The target, a Nitrosopumilus output domain-containing protein from Archaea (possibly a single domain of it): MIRYTNNDLLHKALVCLAIETALIEIGKPVYDKVLNDLFEKYHCYLTDCYEHPEYLNEVLRGLYGNSHEVIVKSIKKQLEEFSYKKPVERFLQAISQ

The starting binder, a nanobody of 117 residues: QVQLQESGGGLVEAGGSLRLSCLGSGLTFSSYIFGWFRQAPGKEREFVASISLSGGSTNYADSVKGRFTISRDNAKNTVYLQMSSLKPEDTAVYYCAGISKRNGDVWGQGTQVTVSS

Folding the sequences together gives this model.
Amino acid sequence: MIRYTNNDLLHKALVCLAIETALIEIGKPVYDKVLNDLFEKYHCYLTDCYEHPEYLNEVLRGLYGNSHEVIVKSIKKQLEEFSYKKPVERFLQAISQ
Amino acid sequence: QVQLQESGGGLVEAGGSLRLSCLGSGLTFSSYIFGWFRQAPGKEREFVASISLSGGSTNYADSVKGRFTISRDNAKNTVYLQMSSLKPEDTAVYYCAGISKRNGDVWGQGTQVTVSS
Repeated sequence: MIRYTNNDLLHKALVCLAIETALIEIGKPVYDKVLNDLFEKYHCYLTDCYEHPEYLNEVLRGLYGNSHEVIVKSIKKQLEEFSYKKPVERFLQAISQ
Repeated sequence: QVQLQESGGGLVEAGGSLRLSCLGSGLTFSSYIFGWFRQAPGKEREFVASISLSGGSTNYADSVKGRFTISRDNAKNTVYLQMSSLKPEDTAVYYCAGISKRNGDVWGQGTQVTVSS
């Protein structure tokens, strides 16, 4: 079981902010649908997507198919200047699959 | 040197309100994303709220959504946490922290919030 450090909590907060910002910029209906499906399928919230980027990927692909790449690209744009942090880069790689 | 200093903590009755402040010094404040975190005795530190560089985007832990509001004033180098409808389970040391586009993370030393029933 992996413990969070204080800096991991800060990186988690950054990633969650980026996901939320990206979804809301596309539209409130997209934001609401993604949150609903994360909860219905995995009983989790956006804050859980830092530890489980596969949950976010599966929900986005299920809802939007190939168009999910637009959402992933928006998240990358929010985080690109922070990708020098290894946990952020690892998250970005995980959602790009 | 880069520093964050929290203030505004104290003792408050359940249902009450408090406003925490986090003053930054020695940094270009507008280049930082900030968050509030808290740690209750015997528990792990947890995320509370975060705010984007401009203040245009925010995110909250589900346990505080609708009760807490994060904000920032870059001209005053300050991040705020407005807490309302406080519950005994909100009792914790509250920390502010920031991450810049280029550099490492910065943490404050914390301020105690105690909510009595």

The site was mostly helical, with a hydrophobic stretch formed by target L9, L10, A13, L14, C16 and L17, followed by the polar E20 and T21. A target loop added E81, F82, Y84 and K85. The nanobody met this surface with its framework as well as its three CDR loops.

Numbering is sequential along each chain and follows no antibody scheme. All structures, and every verdict on whether a change strengthened, weakened or preserved binding, were computed rather than measured. Each round began from the current lead, the best design up to that point.

## Round 1: N59A+I99T

Binder N59 in CDR2 lay against target C16, L17 and E20, while I99 in CDR3 touched target L10, L14, F82 and K85. The predicted binding outcome for N59A+I99T, relative to the starting design, was a large gain, and the pair became the current lead.

A59 kept C16 and L17, and T99 hydrogen-bonded to K85. Binder F47 and S50 gained contacts with target K12 and A13, respectively. Smaller side chains may have let the surfaces settle together, although neither change was tested alone.

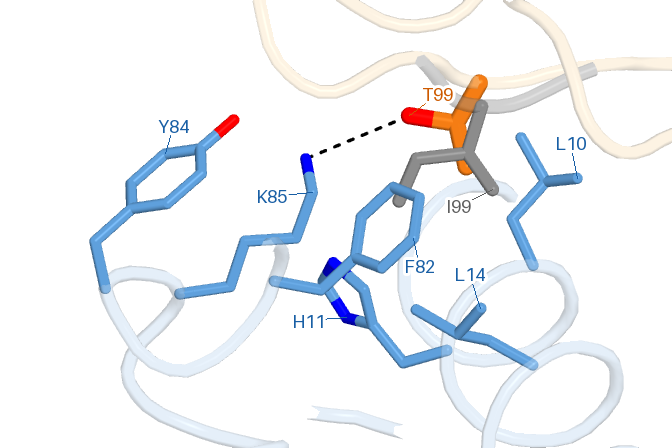
I99T among target L10, L14, F82 and K85, with the old side chain in gray, the new one in orange and target residues in blue. The close-ups each come from a single predicted structure, whose polar contacts are dashed; the text counts only contacts that most of the models share.

## Round 2: I51F+A59W

In CDR2, I51 only grazed target L17, and A59 rested on C16 and L17. The mutant I51F+A59W was classified as strongly reducing predicted affinity and was dropped.

W59 additionally reached target E20 and T47, but binder F47 lost target K12 and T47, and binder E44 lost a salt bridge to target R3. The added bulk probably displaced useful framework contacts.

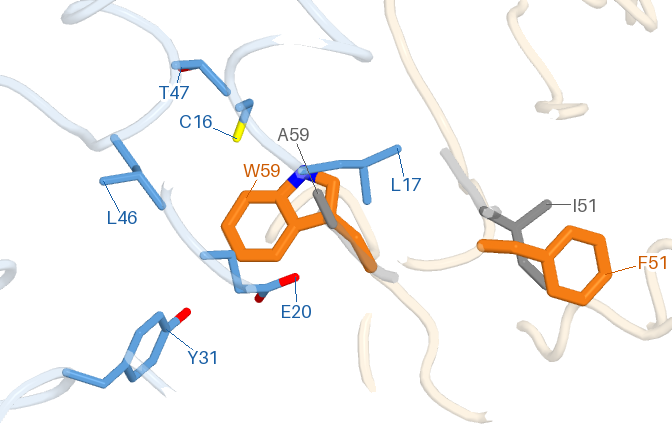
A59W and I51F with target C16, L17, E20 and T47.

## Round 3: L53R

L53 in CDR2 had no consistent contact with the target. After L53R, the binder was predicted to hold on more tightly than the current lead did, so the change was kept.

R53 formed a salt bridge with target E81. Binder K101 lost its packing against E81, while T99 gained target L14. The likely benefit was a long, positive side chain reaching an acid that leucine could not use.

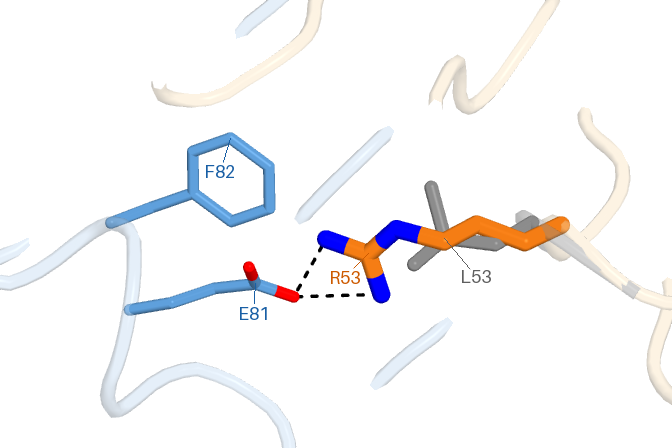
L53R with target E81 and F82.

## Round 4: S50R+T99I

S50 in CDR2 touched target A13 and hydrogen-bonded to its backbone, and T99 now lay against target L14 and F82. With S50R+T99I in place, the current lead was expected to remain the better binder by far.

R50 added a salt bridge to target E20, and I99 recovered its original contacts, yet binder F47 lost target K12, C16 and T47. Arginine may have crowded the helical face, though the return of isoleucine could also have contributed.

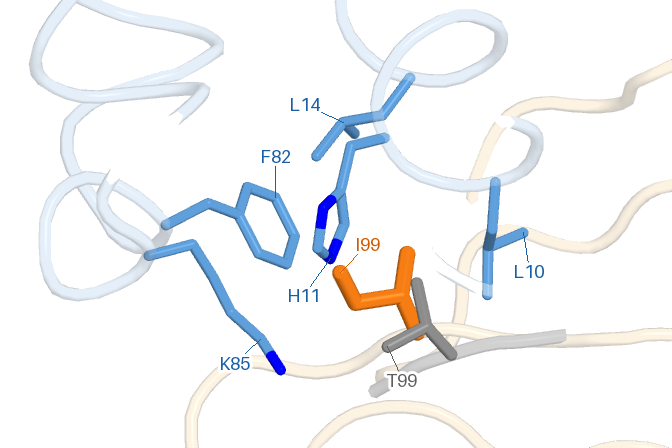
T99I with target L10, L14, F82 and K85.

## Round 5: T58S+N103E

T58 in CDR2 brushed target L17 and E20, and N103 in CDR3 had no steady partner on the target. The short version for T58S+N103E was better predicted binding, and both changes entered the current lead.

Neither residue made new contacts, although binder K101 gained target Y84. The contacts did not clearly explain the improvement.

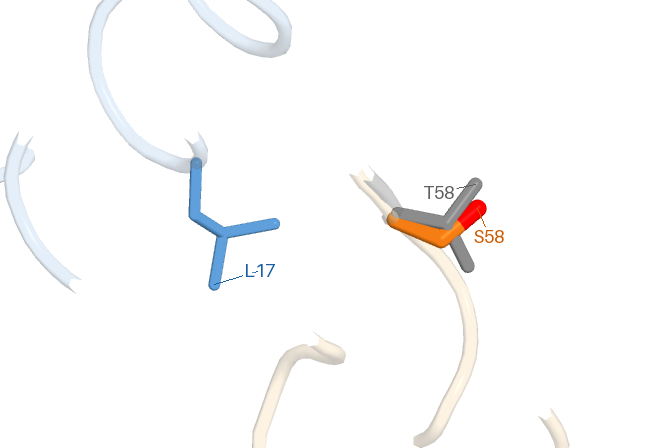
T58S beside target L17.

## Round 6: S52E+K101Y

S52 in CDR2 scarcely reached target L17, while K101 in CDR3 lay against target E81 and Y84. Against the current lead, the computed binding outcome for S52E+K101Y was a loss.

E52 made fuller contact with L17, and Y101 kept only Y84. Placing an acid against leucine may have been costly, as may removing a positive charge near E81.

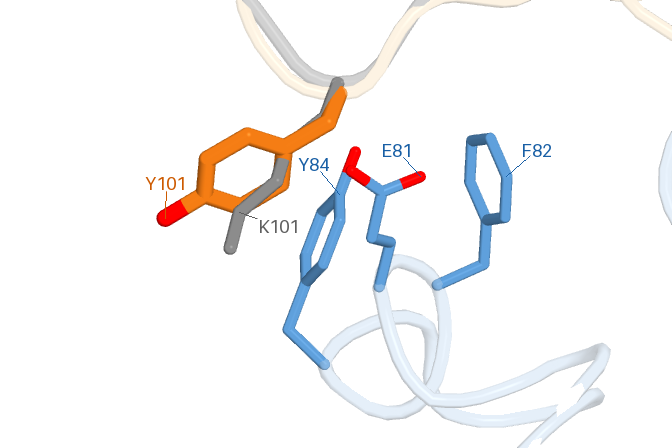
K101Y with target E81, F82 and Y84.

## Round 7: S58L+A59M

Binder S58 skimmed target L17 and E20, and A59 now sat against C16 and E20. The prediction classed S58L+A59M as affinity-reducing, leaving the current lead in place.

L58 remained peripheral. M59 added target L17 and L46, but binder I33 lost L17 and F47 lost target K12 and C16. As in round 2, a larger residue at 59 seemed to gain contacts at its neighbors' expense.

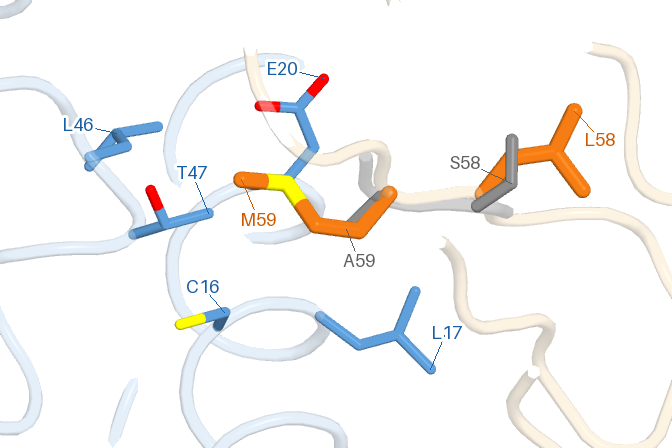
A59M and S58L with target C16, L17, E20 and L46.

## Round 8: I51W+K101R

Binder I51 had only marginal contact with target L17, whereas K101 touched target E81 and Y84. After I51W+K101R, the modelled binder held the target more loosely than the current lead did.

W51 gained nothing, and R101 kept Y84 but lost E81. Positive charge alone may not have sufficed at 101, or the tryptophan may have strained CDR2.

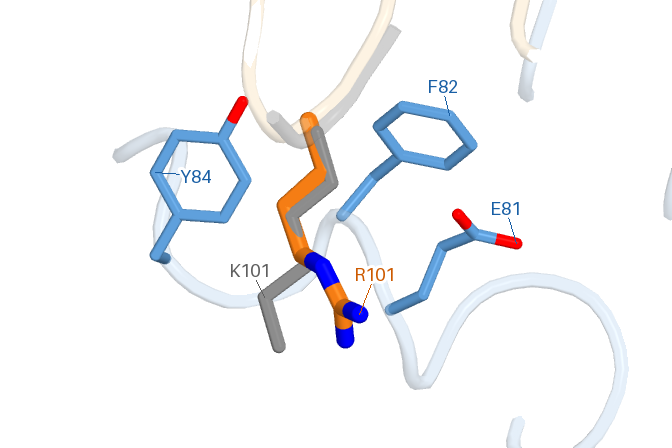
K101R with target E81, F82 and Y84.

## Round 9: S58T+A59N

This round restored two starting residues, where binder S58 grazed target L17 and E20 and A59 contacted C16 and E20. Set against S58T+A59N, the current lead was predicted to stay the better binder.

N59 touched C16 and L17 and hydrogen-bonded to E20, but binder F47 lost C16. The hydrogen bond apparently did not repay the disturbed packing, although the role of T58 was not separated.

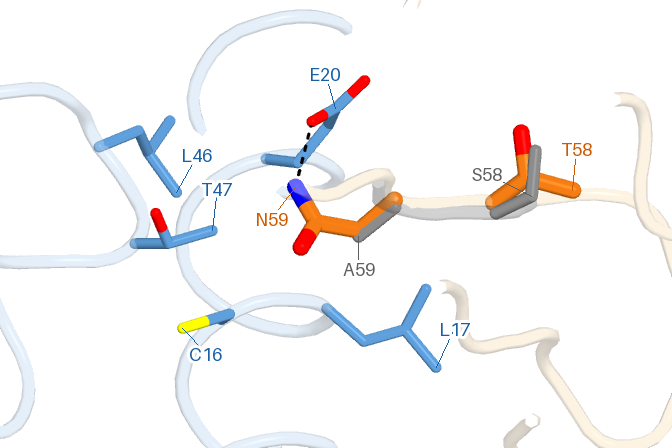
A59N and S58T with target C16, L17 and E20.

## Round 10: G98D+D105T

In CDR3, G98 lay just within reach of target L10, while D105 rested on L10 and formed a salt bridge with target K85. In short, G98D+D105T gave much worse predicted binding and was discarded.

The binder could not be placed reliably on the target, so no new contacts could be read. Removing the partner of K85 and introducing a charge near L10 were both plausible causes.

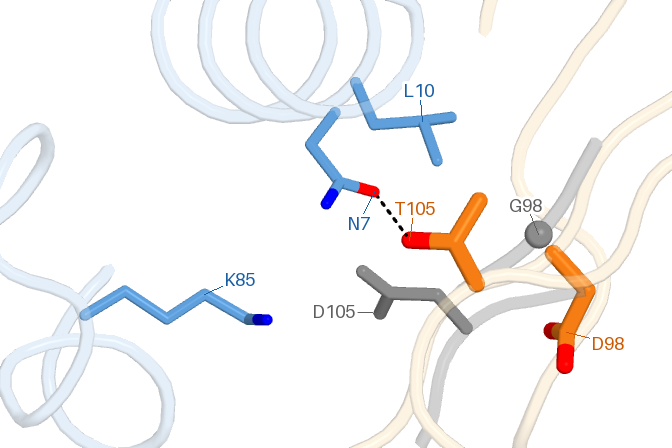
D105T and G98D with target N7, L10 and K85.

## Round 11: S58N

Binder S58 made only glancing contact with target L17 and E20. The predicted binding outcome for S58N was a wash, and the current lead kept its serine.

N58 was just as peripheral, which probably explained why one small polar residue could replace another.

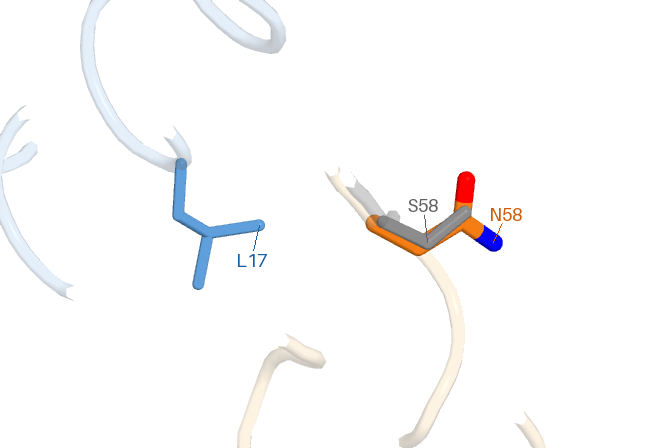
S58N beside target L17.

## Round 12: R53L+K101Y

Binder R53 formed a salt bridge with target E81, and K101 touched E81 and Y84. The mutant R53L+K101Y was computed to be affinity-reducing and was not kept.

L53 had no stable contact, Y101 lay against target E81 and F82, and binder I33, F47 and T99 each lost some packing. Given round 3, losing the salt bridge likely accounted for part of the decline.

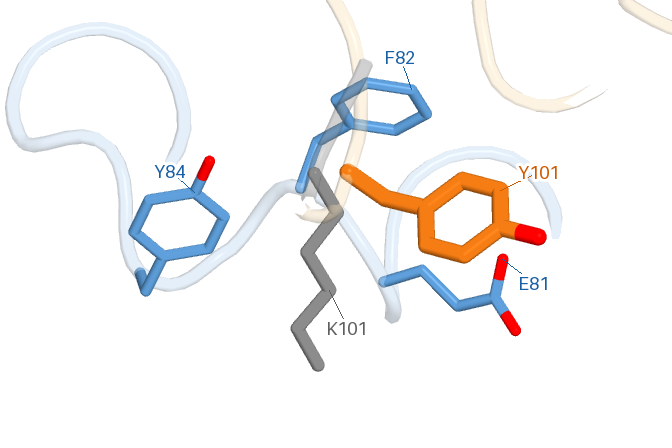
K101Y with target E81, F82 and Y84.

## Round 13: S52G+G98S

Binder S52 and G98 lightly brushed target L17 and L10, respectively. After S52G+G98S, the binder was expected to grip the target more loosely than the current lead did.

Both positions stayed marginal. Binder R45 traded its hydrogen bond to target N6 for simple packing, and T99 shifted from target F82 to K85. Adding or removing glycine alters backbone freedom, so the effect may have come through loop shape.

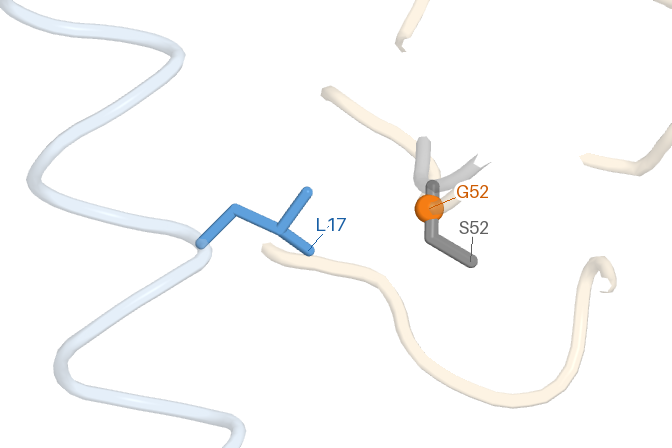
S52G beside target L17.

## Round 14: G98K

Binder G98, at the fringe of target L10, was now changed alone. Compared with G98K, the current lead was predicted to remain the better binder.

K98 found no new partner, and binder R45 again lost its hydrogen bond to target N6. A side chain here may have nudged the binder out of position.

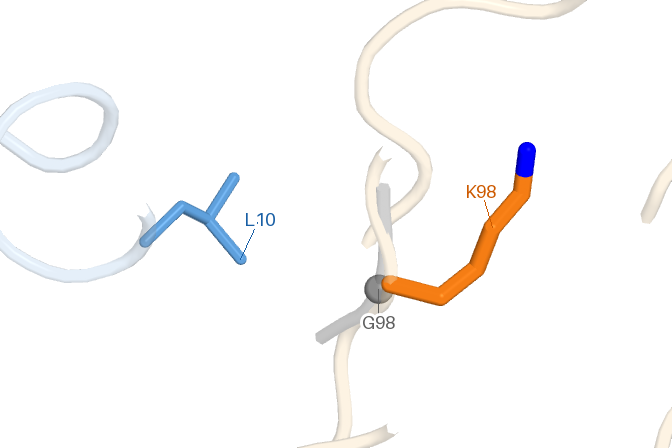
G98K beside target L10.

## Round 15: G98R

The same glycine, with its faint contact to target L10, became arginine. The short version for G98R was worse predicted binding, so glycine stayed.

R98 hardly engaged L10, and the bond from binder R45 to target N6 disappeared again. Binder T99 lost target F82, and K101 exchanged packing on target Y84 for a backbone hydrogen bond. The pattern suggested that position 98 needed glycine's small size or flexibility.

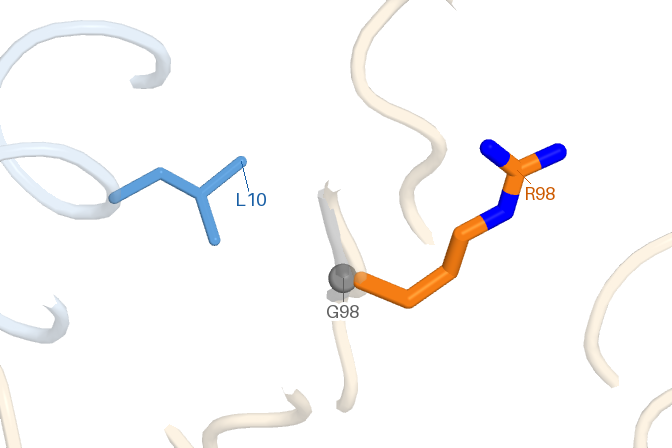
G98R beside target L10.

## Round 16: R53H+T99N

Binder R53 paired with target E81, and T99 rested against target L14 and F82. With the current lead as the comparison, the modelled binding outcome for R53H+T99N was a loss.

H53 offered E81 a hydrogen bond in place of the salt bridge, and N99 kept only F82. Histidine is mostly uncharged and asparagine lacks threonine's methyl group, so either could have been responsible.

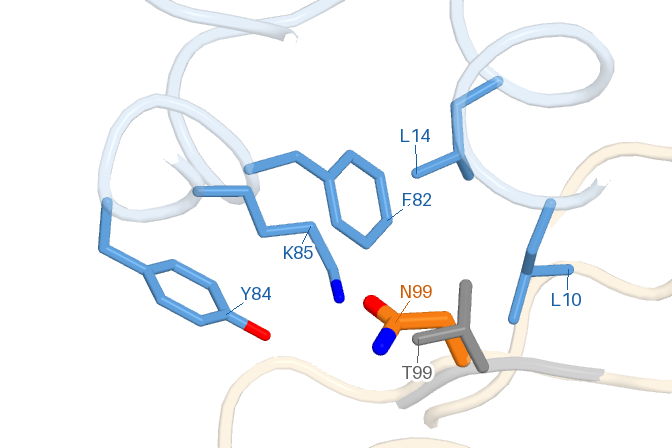
T99N with target L10, L14, F82 and K85.

## Round 17: R53P+T99L

Again the changes fell on binder R53, the partner of target E81, and T99, which touched target L14 and F82. R53P+T99L was classified as lowering predicted affinity and was set aside.

P53 made no lasting contact, and L99 kept only F82. Binder I33 lost F82, and D105 lost its salt bridge to target K85. Losing both charge pairs with the target loop probably mattered.

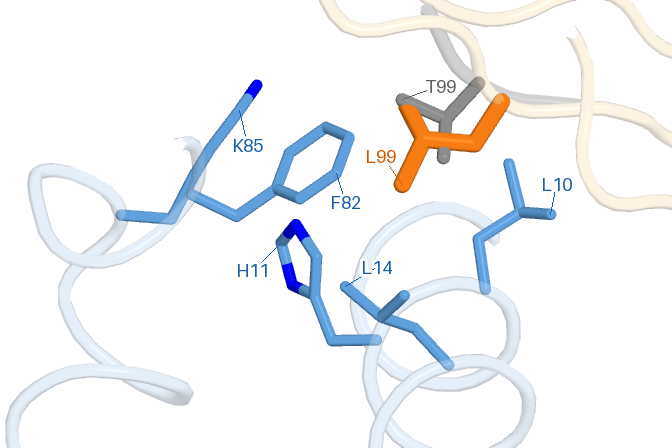
T99L with target L10, L14, F82 and K85.

## Round 18: I51M+S57D

In CDR2, I51 grazed target L17, while S57 touched and hydrogen-bonded to target T21. After I51M+S57D, the binder was predicted to hold on about as tightly as the current lead, which was retained.

M51 stayed marginal, and D57 touched T21 without the hydrogen bond. That bond seemed dispensable, unless something else in the pair compensated.

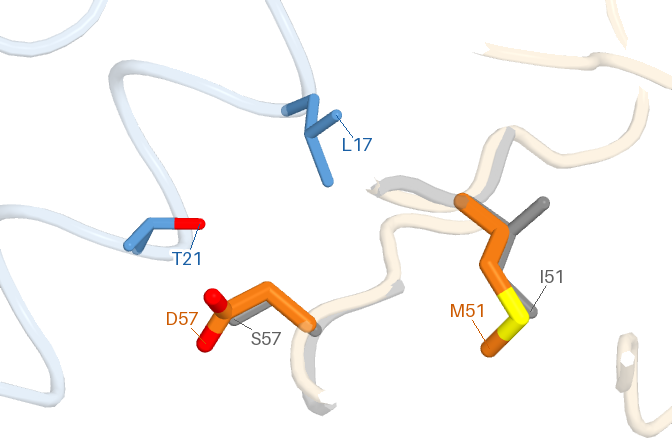
S57D and I51M with target L17 and T21.

## The final design and its lessons

The best design carried L53R+T58S+N59A+I99T+N103E. It was predicted to bind far better than the start, and its interface was modelled with confidence.

Its sequence: QVQLQESGGGLVEAGGSLRLSCLGSGLTFSSYIFGWFRQAPGKEREFVASISRSGGSSAYADSVKGRFTISRDNAKNTVYLQMSSLKPEDTAVYYCAGTSKREGDVWGQGTQVTVSS

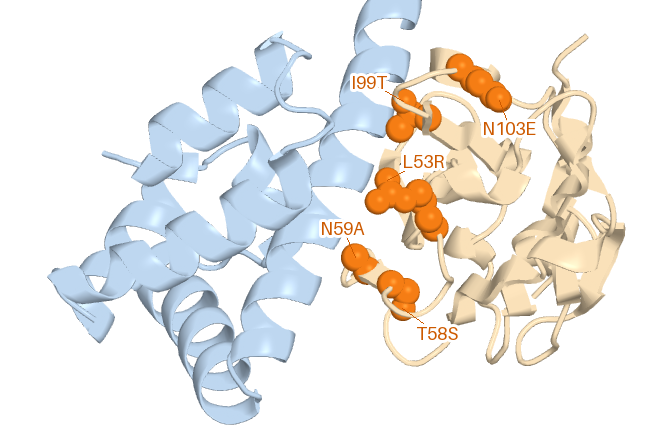
The whole final complex, with the target in pale blue, the binder in pale orange and side chains that differ from the start as orange spheres.

The predictions favored a binder that covered the target's hydrophobic helical face with nonpolar side chains, here I33, F37, F47, A97 and W107. Alongside these, they favored small residues: serine at 50, alanine at 59, glycine at 98 and threonine at 99. Of those four positions, only 98 was tested alone.

Around this core, the predictions favored complementary charges, most clearly binder R53 opposite target E81. Paired changes also supported keeping binder D105 opposite target K85, and K101 against target E81 and Y84. The hydrogen bond from binder R45 to target N6 appeared worth preserving, while binder positions 57 and 58 tolerated some polar substitution.

The changes to avoid were those that broke the salt bridges, put a side chain at 98, or added bulk at 50, 59 or 99. Larger residues at 50 and 59 touched more of the target themselves, but each came with lost F47 contacts and weaker predicted binding.